How can a small helical protein grip a surface that is both oily and charged? This site on the potassium binding protein Kbp lies largely on beta strands, where isoleucine, valine and alanine sit among arginines, lysine and a few acids. A binder must cover the nonpolar patch without stranding the charges around it.

Target sequence: MGLFDFVGNAGKKLFGGGRIDENAVADHLLSLGLNVRALSVIAHQDKKMVSLVGKVDSLEDKEKLIVAAGNISGVEQVDDRLRLAVEEEANTTAPAKPASVDQADQTEEPPAEEAPDSEFYTVQSGDTLGAIAKRFYSDAGKYPIIFEANRPMLEDPNEIYPGQVLRIPVQD

Starting binder, 75 residues: QKKRSLKEIIEYLYEEFQKEMKKGDVDSRKVKKRMSKIKEQIDDEEDKDLFLEFYYEILYYILDYYERKKKKKNQ

Here is the predicted structure of the unmutated complex.
Amino acid sequence: MGLFDFVGNAGKKLFGGGRIDENAVADHLLSLGLNVRALSVIAHQDKKMVSLVGKVDSLEDKEKLIVAAGNISGVEQVDDRLRLAVEEEANTTAPAKPASVDQADQTEEPPAEEAPDSEFYTVQSGDTLGAIAKRFYSDAGKYPIIFEANRPMLEDPNEIYPGQVLRIPVQD
Amino acid sequence: QKKRSLKEIIEYLYEEFQKEMKKGDVDSRKVKKRMSKIKEQIDDEEDKDLFLEFYYEILYYILDYYERKKKKKNQ
Repeated sequence: MGLFDFVGNAGKKLFGGGRIDENAVADHLLSLGLNVRALSVIAHQDKKMVSLVGKVDSLEDKEKLIVAAGNISGVEQVDDRLRLAVEEEANTTAPAKPASVDQADQTEEPPAEEAPDSEFYTVQSGDTLGAIAKRFYSDAGKYPIIFEANRPMLEDPNEIYPGQVLRIPVQD
Repeated sequence: QKKRSLKEIIEYLYEEFQKEMKKGDVDSRKVKKRMSKIKEQIDDEEDKDLFLEFYYEILYYILDYYERKKKKKNQ
């Protein structure tokens, strides 16, 4: 399922009151400089949710857009309707990029297509990227992996806040 | 009873969209504005979900249209 939950009372303030401003959300997401070909945002005020409809170049750009949207104050859910632009040729399906080693179990992917490439972690009071890296990678020195996974939304590795959701890339 | 069914509304909107496509007049802001107004008028949650799936399909169609237009211009 492409539905993601977020902490709505934390995060970047883009609009006042309880109504989501679709245009403010879209403008913010587009300002990040991610590799998105087109983006439309549809707000669902009764659910405090935004649906992201568009085309992106990679799963990484997709996940960054989801996290960026969900870290907007007033947004509690993100509905992922983004498509990857790499599929295309009229072949039976767009040829996938070469599978990573994680998919080398010689088996075709089972129907479980909802598996994320990253874990999403909600920052707790007192966290630092180093402490988070120690928790997920057993090595606080690996915090740059988390920092880069959350750029450009995160410009300073020391500026995280409670309730912020971060992408934690799966490492081997 | 006397209201248009959701199916009739969708068929009408699709025909209007096709006319805009043939003219080369597709404007995503106008389409989004029109769809948002209709979304607000739908009370039934199941009907709203069905309408939203149509709305998302139209948005994807617009995205593909502009991408193909860019490719033609660059050739």

All structures and binding outcomes here are computed predictions, not measurements. Each candidate is built on the best design so far, the incumbent, and compared with it. Mutations are always in the binder, and the residues they touch belong to the target.

## Candidate 1

L52E+Y55Q+Y56L+L63I alters helix 3. Binder Leu52 rests on His44, Tyr55 on Ile42, and Leu63 on Ala38 and Gly54. Binder Tyr56 covers Ile42, Val53 and Arg81 and hydrogen-bonds to Ser51. What happens without those two rings?

Result: The candidate is predicted to bind more weakly. Binder Glu52 gains a hydrogen bond to His44, but Leu56 loses Ser51. Reduced nonpolar cover may outweigh the new bond.

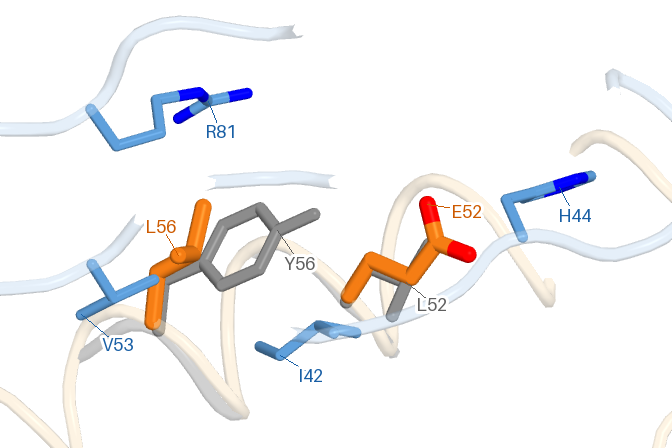
Y56L and L52E near target Ile42, His44, Val53 and Arg81, with the old binder laid onto the new pose; old side chains are gray, new ones orange and target residues blue. Only one of the repeated predictions is pictured each time, with dashes for its possible hydrogen bonds; the text counts only contacts that most of the models share.

## Candidate 2

Consider E45L+L52M+Y60L+E67T. Binder Glu45 lies near the like-charged Asp46, and Leu52 touches His44. Binder Tyr60 contacts Val53, Arg83 and the Arg81 backbone, while Glu67 forms salt bridges with Arg37 and Lys55. Is shedding a repulsion worth shedding an attraction?

Result: Computed binding goes down sharply, and no reliable pose emerges. The lost salt bridges are one plausible cause.

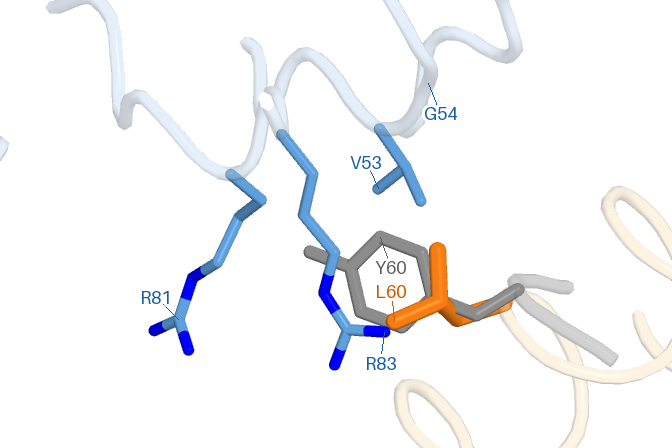
Y60L, laid onto the earlier pose, near target Val53, Gly54, Arg81 and Arg83.

## Candidate 3

In K32E+Y55R+L59Y+D64M, binder Lys32 on helix 2 starts out paired with Glu22, and Asp64 with Lys55. Binder Tyr55 and Leu59 cover Ile42 and Val53, respectively. How does the site take this rearrangement of charge?

Result: This is expected to be a much weaker binder, with an uncertain placement. An acid facing Glu22 and an unpaired Lys55 could both contribute.

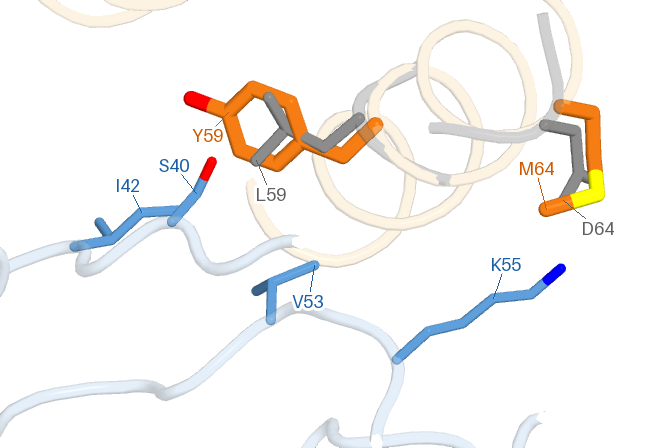
L59Y and D64M, laid onto the earlier pose, near target Ser40, Ile42, Val53 and Lys55.

## Candidate 4

L52Y+Y60N+L63I adds a ring where binder Leu52 meets His44, removes the one lying on Val53 and Arg83, and reshapes the side chain against Ala38 and Gly54. Does it matter where the tyrosine sits?

Result: The candidate is predicted to bind more tightly and becomes the incumbent. The pose shifts, and binder Tyr52 spans Ile42 and His44. Binder Asn60 hydrogen-bonds to Arg83, Asp64 adds a salt bridge to it, and Tyr56 bonds to His44. Broader packing and polar partners for Arg83 probably help, though no mutation is isolated.

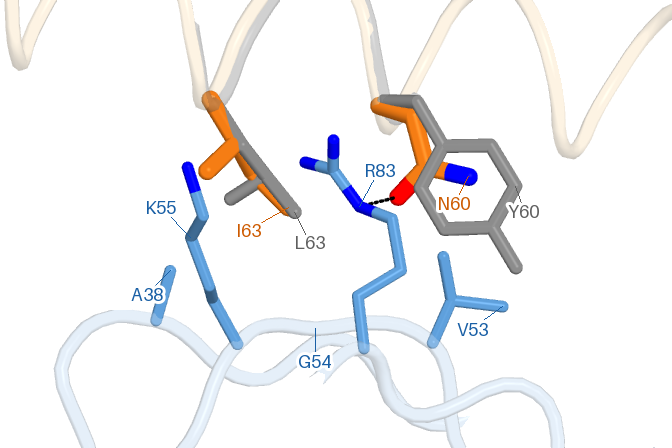
Y60N and L63I near target Ala38, Val53, Gly54, Lys55 and Arg83, with the old binder laid onto the new pose.

## Candidate 5

Y56R replaces a well-connected binder tyrosine, which packs against Ile42, Val53 and Arg81 and hydrogen-bonds to His44 and Ser51. Can arginine stand in?

Result: Computed binding is essentially unchanged, and the incumbent stays. Binder Arg56 lies along Val53 and Arg81 despite the like charge. Binder Glu53 loses its bridge to Arg81, while Lys39 gains one to Glu22, perhaps compensating.

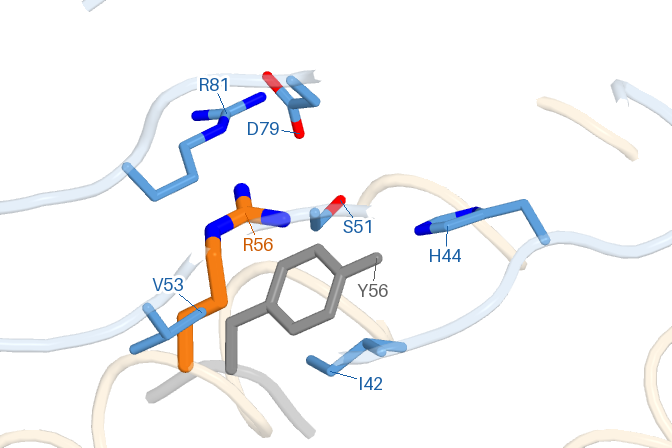
Y56R near target Ile42, His44, Ser51, Val53 and Arg81.

## Candidate 6

E53S removes the helix 3 acid that pairs with Arg81. How much is that salt bridge worth?

Result: The mutant is predicted to bind about as well, and is not kept. Binder Ser53 has no lasting contact, so the bridge seems dispensable, perhaps because water competes for both charges.

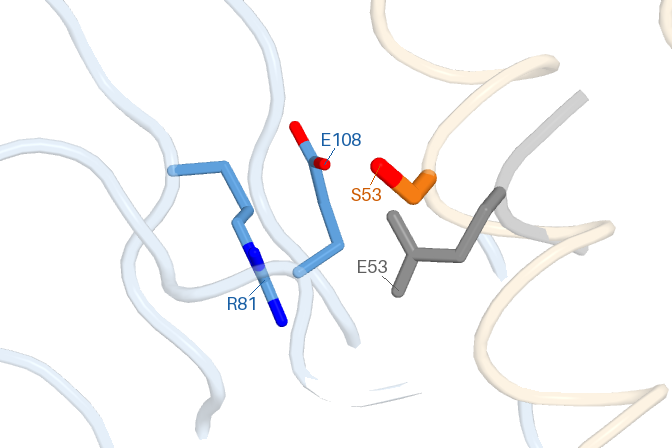
E53S near target Arg81 and Glu108.

## Candidate 7

Take K7L+Y52T+N60E+D64G. Binder Lys7 on helix 1 touches Val101, Tyr52 covers Ile42 and His44, Asn60 bonds to Arg83, and Asp64 bridges Lys55 and Arg83. Can the acid move one turn along the helix?

Result: These mutations are predicted to diminish binding greatly, leaving no dependable pose. Glycine removes a doubly paired charge and may loosen the helix, while threonine offers less cover than tyrosine.

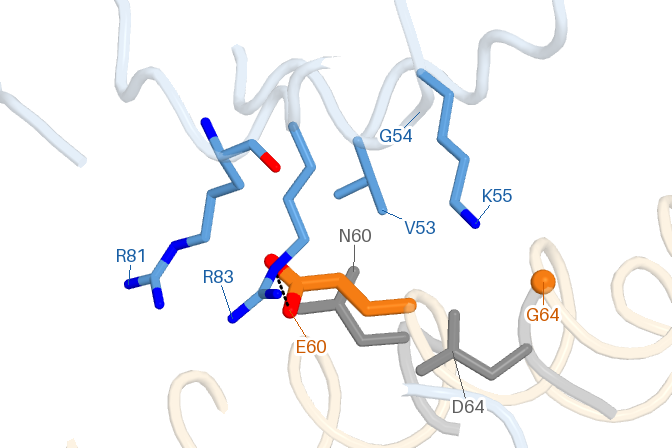
N60E and D64G near target Val53, Lys55, Arg81 and Arg83.

## Candidate 8

Y52H+I58M+I63V+E67A shrinks binder Tyr52 over Ile42 and His44, Ile63 over Ala38, and Glu67 beside Arg37 and Lys55. Binder Ile58 has no regular partner. Will smaller side chains do?

Result: The candidate is predicted to bind far worse, and its position is unresolved. Thinner packing and lost charge pairing are both possible reasons.

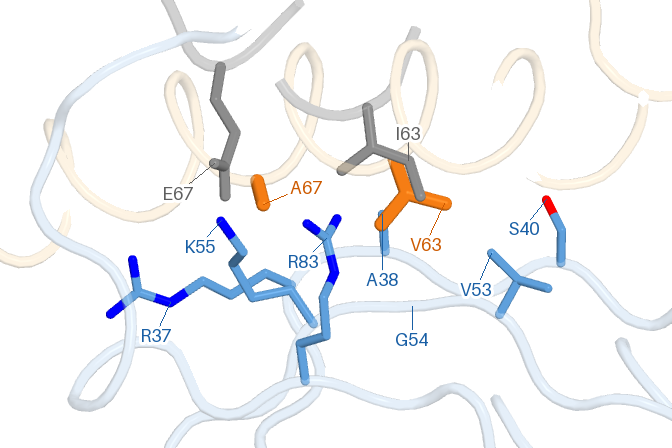
I63V and E67A near target Arg37, Ala38, Val53 and Lys55.

## Candidate 9

L6F+K32E+I58M+E67R reverses two charges. Binder Lys32 now only grazes Glu22 and Val41, whereas Glu67 pairs with Arg37 and Lys55. Binder Leu6 and Ile58 make no steady contact. Are these charges interchangeable?

Result: Computed binding falls steeply, without a trustworthy pose. In the incumbent's arrangement both new side chains would face like charges, suggesting repulsion.

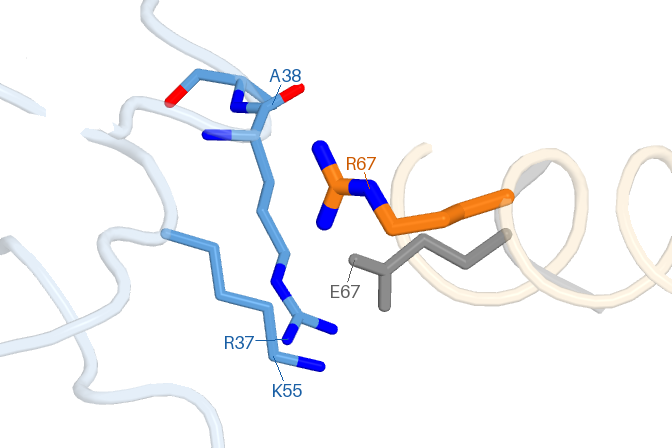
E67R, laid onto the earlier pose, near target Arg37, Ala38 and Lys55.

## Candidate 10

K2N+D27E+D49E changes binder Lys2 and Asp27, loop residues without target partners, and Asp49, which brushes Lys47. Does a longer acid help?

Result: Predicted binding holds level, so the incumbent remains. None of the new side chains settles against the target, which probably explains the indifference.

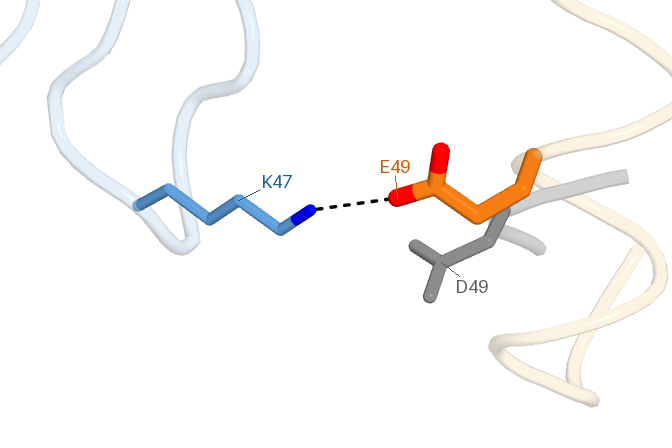
D49E near target Lys47.

## Candidate 11

Y56W+E57R+L59N enlarges the binder ring that hydrogen-bonds to His44 and Ser51, and makes Leu59, over Ile42 and Val53, polar. Binder Glu57 has no partner. Do these exchanges suit the strands?

Result: A much weaker binder is expected. Binder Trp56 lacks both hydrogen bonds, Glu53 loses Arg81, and Asn59 trades its packing for a bond to Ser40. Since candidate 5 tolerates losing those tyrosine bonds and that bridge, suspicion falls on Asn59, though tryptophan's bulk or Arg57 could also matter.

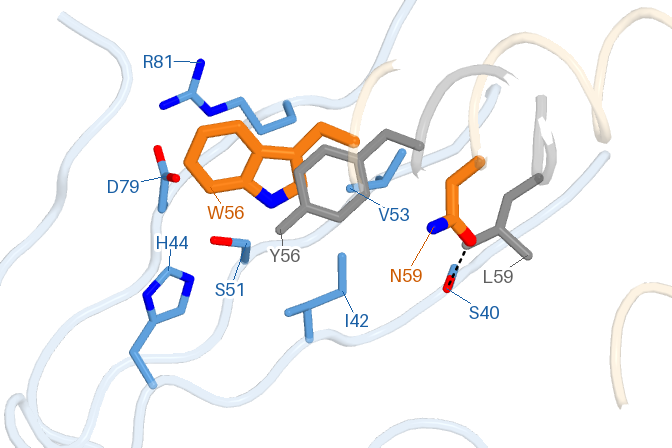
Y56W and L59N near target Ser40, Ile42, Ser51, Val53 and Arg81.

## Candidate 12

L50A trims a helix 3 leucine with no consistent target contact. Does the interface notice?

Result: Computed binding hardly moves, and the mutation is set aside. Binder Ala50 finds no partner either, while Tyr52 and Tyr56 slip off Ile42 at no evident cost.

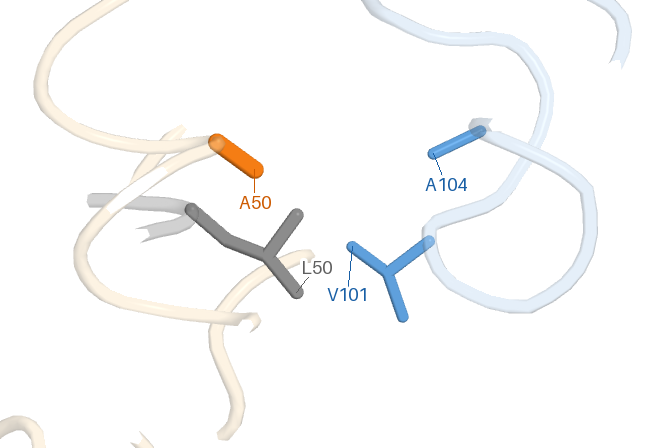
L50A with target Val101 and Ala104.

## Candidate 13

I38S swaps a nonpolar helix 2 residue, also without steady target contact, for a small polar one. What follows?

Result: The mutation is predicted to boost binding and joins the incumbent. Binder Ser38 has no target partner either, so the contacts leave this gain unexplained.

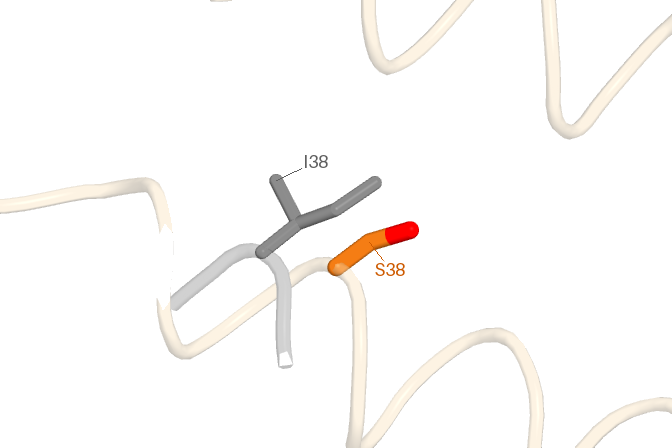
I38S, with no target residue close enough to be drawn.

## Candidate 14

Y52Q+E57V+E67D+R68N replaces the binder ring on Ile42 and His44 and shortens the acid serving Arg37 and Lys55. Binder Glu57 and Arg68 are unpartnered. Is keeping the charge at 67 enough?

Result: The candidate is predicted to bind much more weakly. Binder Asp67 retains both bridges, but the pose shifts, Gln52 misses Ile42, and binder Lys71 approaches the like-charged Arg37. Lost packing and new repulsion may share the blame.

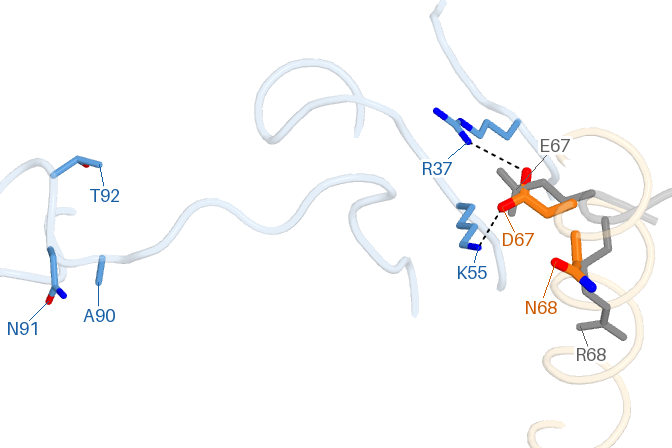
E67D and R68N near target Arg37, Lys55, Ala90 and Thr92.

## Candidate 15

I10W+L59A+R68L shrinks binder Leu59, which covers Ile42 and Val53, and puts greasy side chains in place of the unpartnered Ile10 and Arg68. Can peripheral packing replace central packing?

Result: Computed binding goes down. Binder Trp10 reaches Pro98 and Val101, and Leu68 reaches Ala90 and Thr92, but Ala59 scarcely meets the strands. The outlying contacts apparently fail to compensate.

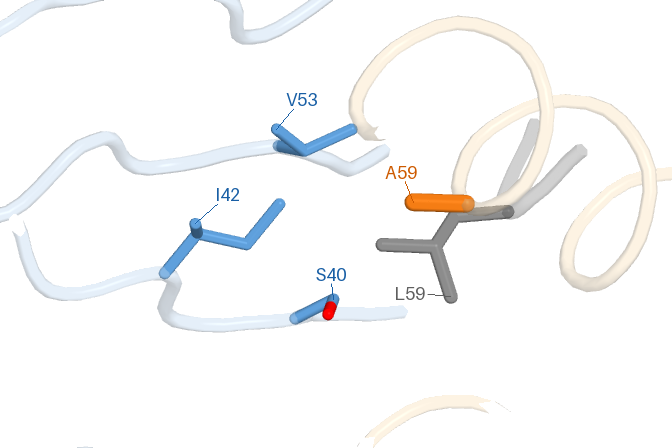
L59A near target Ser40, Ile42 and Val53.

## Candidate 16

In Y14K+Y61N+E67Y+R68K, only binder Glu67 begins with steady partners, Arg37 and Lys55. Can a tyrosine serve them?

Result: This is expected to be a weaker binder. Binder Tyr67 packs against Arg37 and hydrogen-bonds to it and Glu89. These neutral contacts may be a poor substitute for salt bridges, although the other mutations could affect the fold.

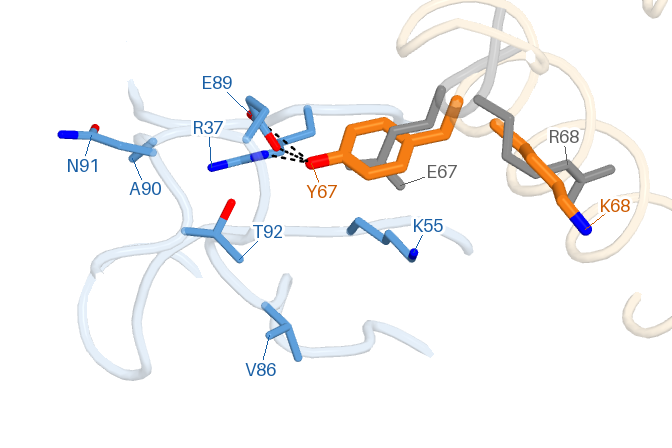
E67Y and R68K near target Arg37, Lys55 and Glu89.

## Candidate 17

K32Q+E45N+Y56R+E57Y neutralizes binder Lys32, now against Ile42, Glu45, near Asp46, and the unpartnered Glu57. It also revisits the tyrosine bonded to His44 and Ser51. How does Y56R fare in company?

Result: The combination is predicted to bind better and becomes the incumbent. In a shifted pose, binder Gln32 hydrogen-bonds to Glu22 and the Val41 backbone, while Arg29 engages Asn23 and Asp27. Binder Asn45 ends the repulsion with Asp46, though Glu53 loses Arg81 and Leu59 loses Val53. Since Y56R alone makes little difference, the helix 2 contacts and relieved repulsion are likelier explanations.

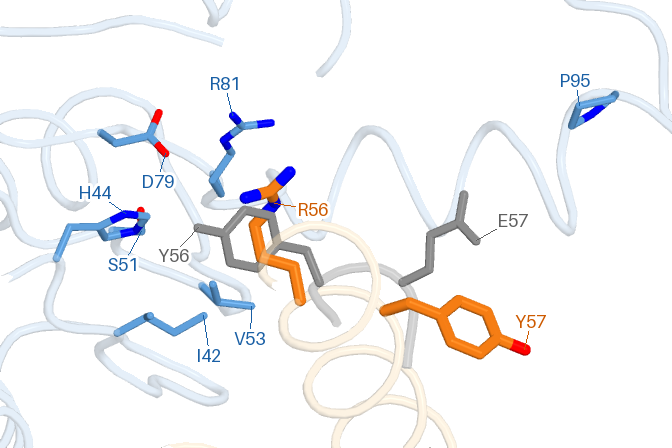
Y56R and E57Y near target Ile42, His44, Val53, Arg81 and Pro95.

## Candidate 18

D49E lengthens a helix 3 acid that currently has no stable partner. Does the extra reach count in this pose?

Result: Computed binding stays much the same, and the incumbent stands. Binder Glu49 does form a salt bridge with Lys47, but this peripheral pair seems to add little.

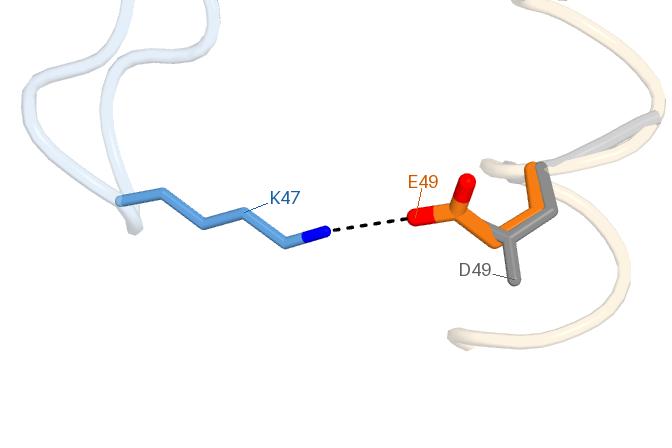
D49E beside target Lys47.

## What the target wants

The best design is candidate 17, carrying K32Q+I38S+E45N+L52Y+Y56R+E57Y+Y60N+L63I. It is predicted to bind far more tightly than the starting binder, with a confidently modelled interface.

Its sequence: QKKRSLKEIIEYLYEEFQKEMKKGDVDSRKVQKRMSKSKEQIDDNEDKDLFYEFYRYILNYIIDYYERKKKKKNQ

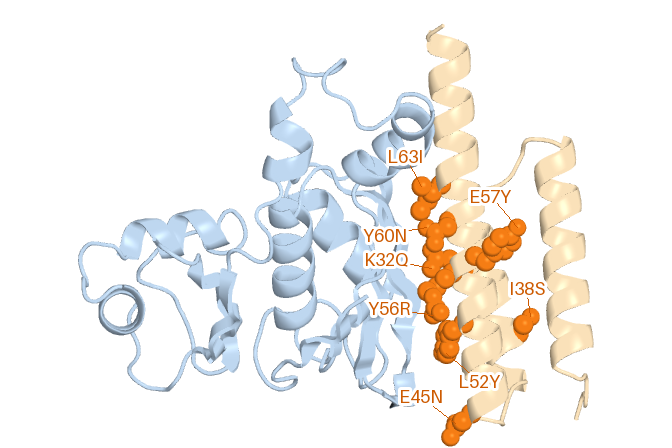
The whole final complex, with the target pale blue, the binder pale orange and side chains that differ from the start as orange spheres.

The predictions favor a nonpolar stripe on binder helix 3: Tyr52 over Ile42 and His44, Tyr55 and Leu59 over Ile42, and Ile63 over Ala38 and Val53. Position 56 accepts tyrosine or arginine. Toward the target's basic end, they favor binder Asn60 bonding to Arg83, Asp64 bridging Lys55 and Arg83, and Glu67 bridging Arg37 and Lys55.

On helix 2, they favor hydrogen-bond donors: binder Arg29 for Asn23 and Asp27, Gln32 and Ser36 for Glu22, and Lys39 for the Ala43 backbone. Serine at binder position 38 helps for unclear reasons, while salt bridges from positions 49 and 53 appear optional.

The predictions argue against an acid at binder position 32, smaller side chains at 52 or 59, and removing the acids at 64 and 67. These warnings come from combined mutations, so each individual cost remains an inference.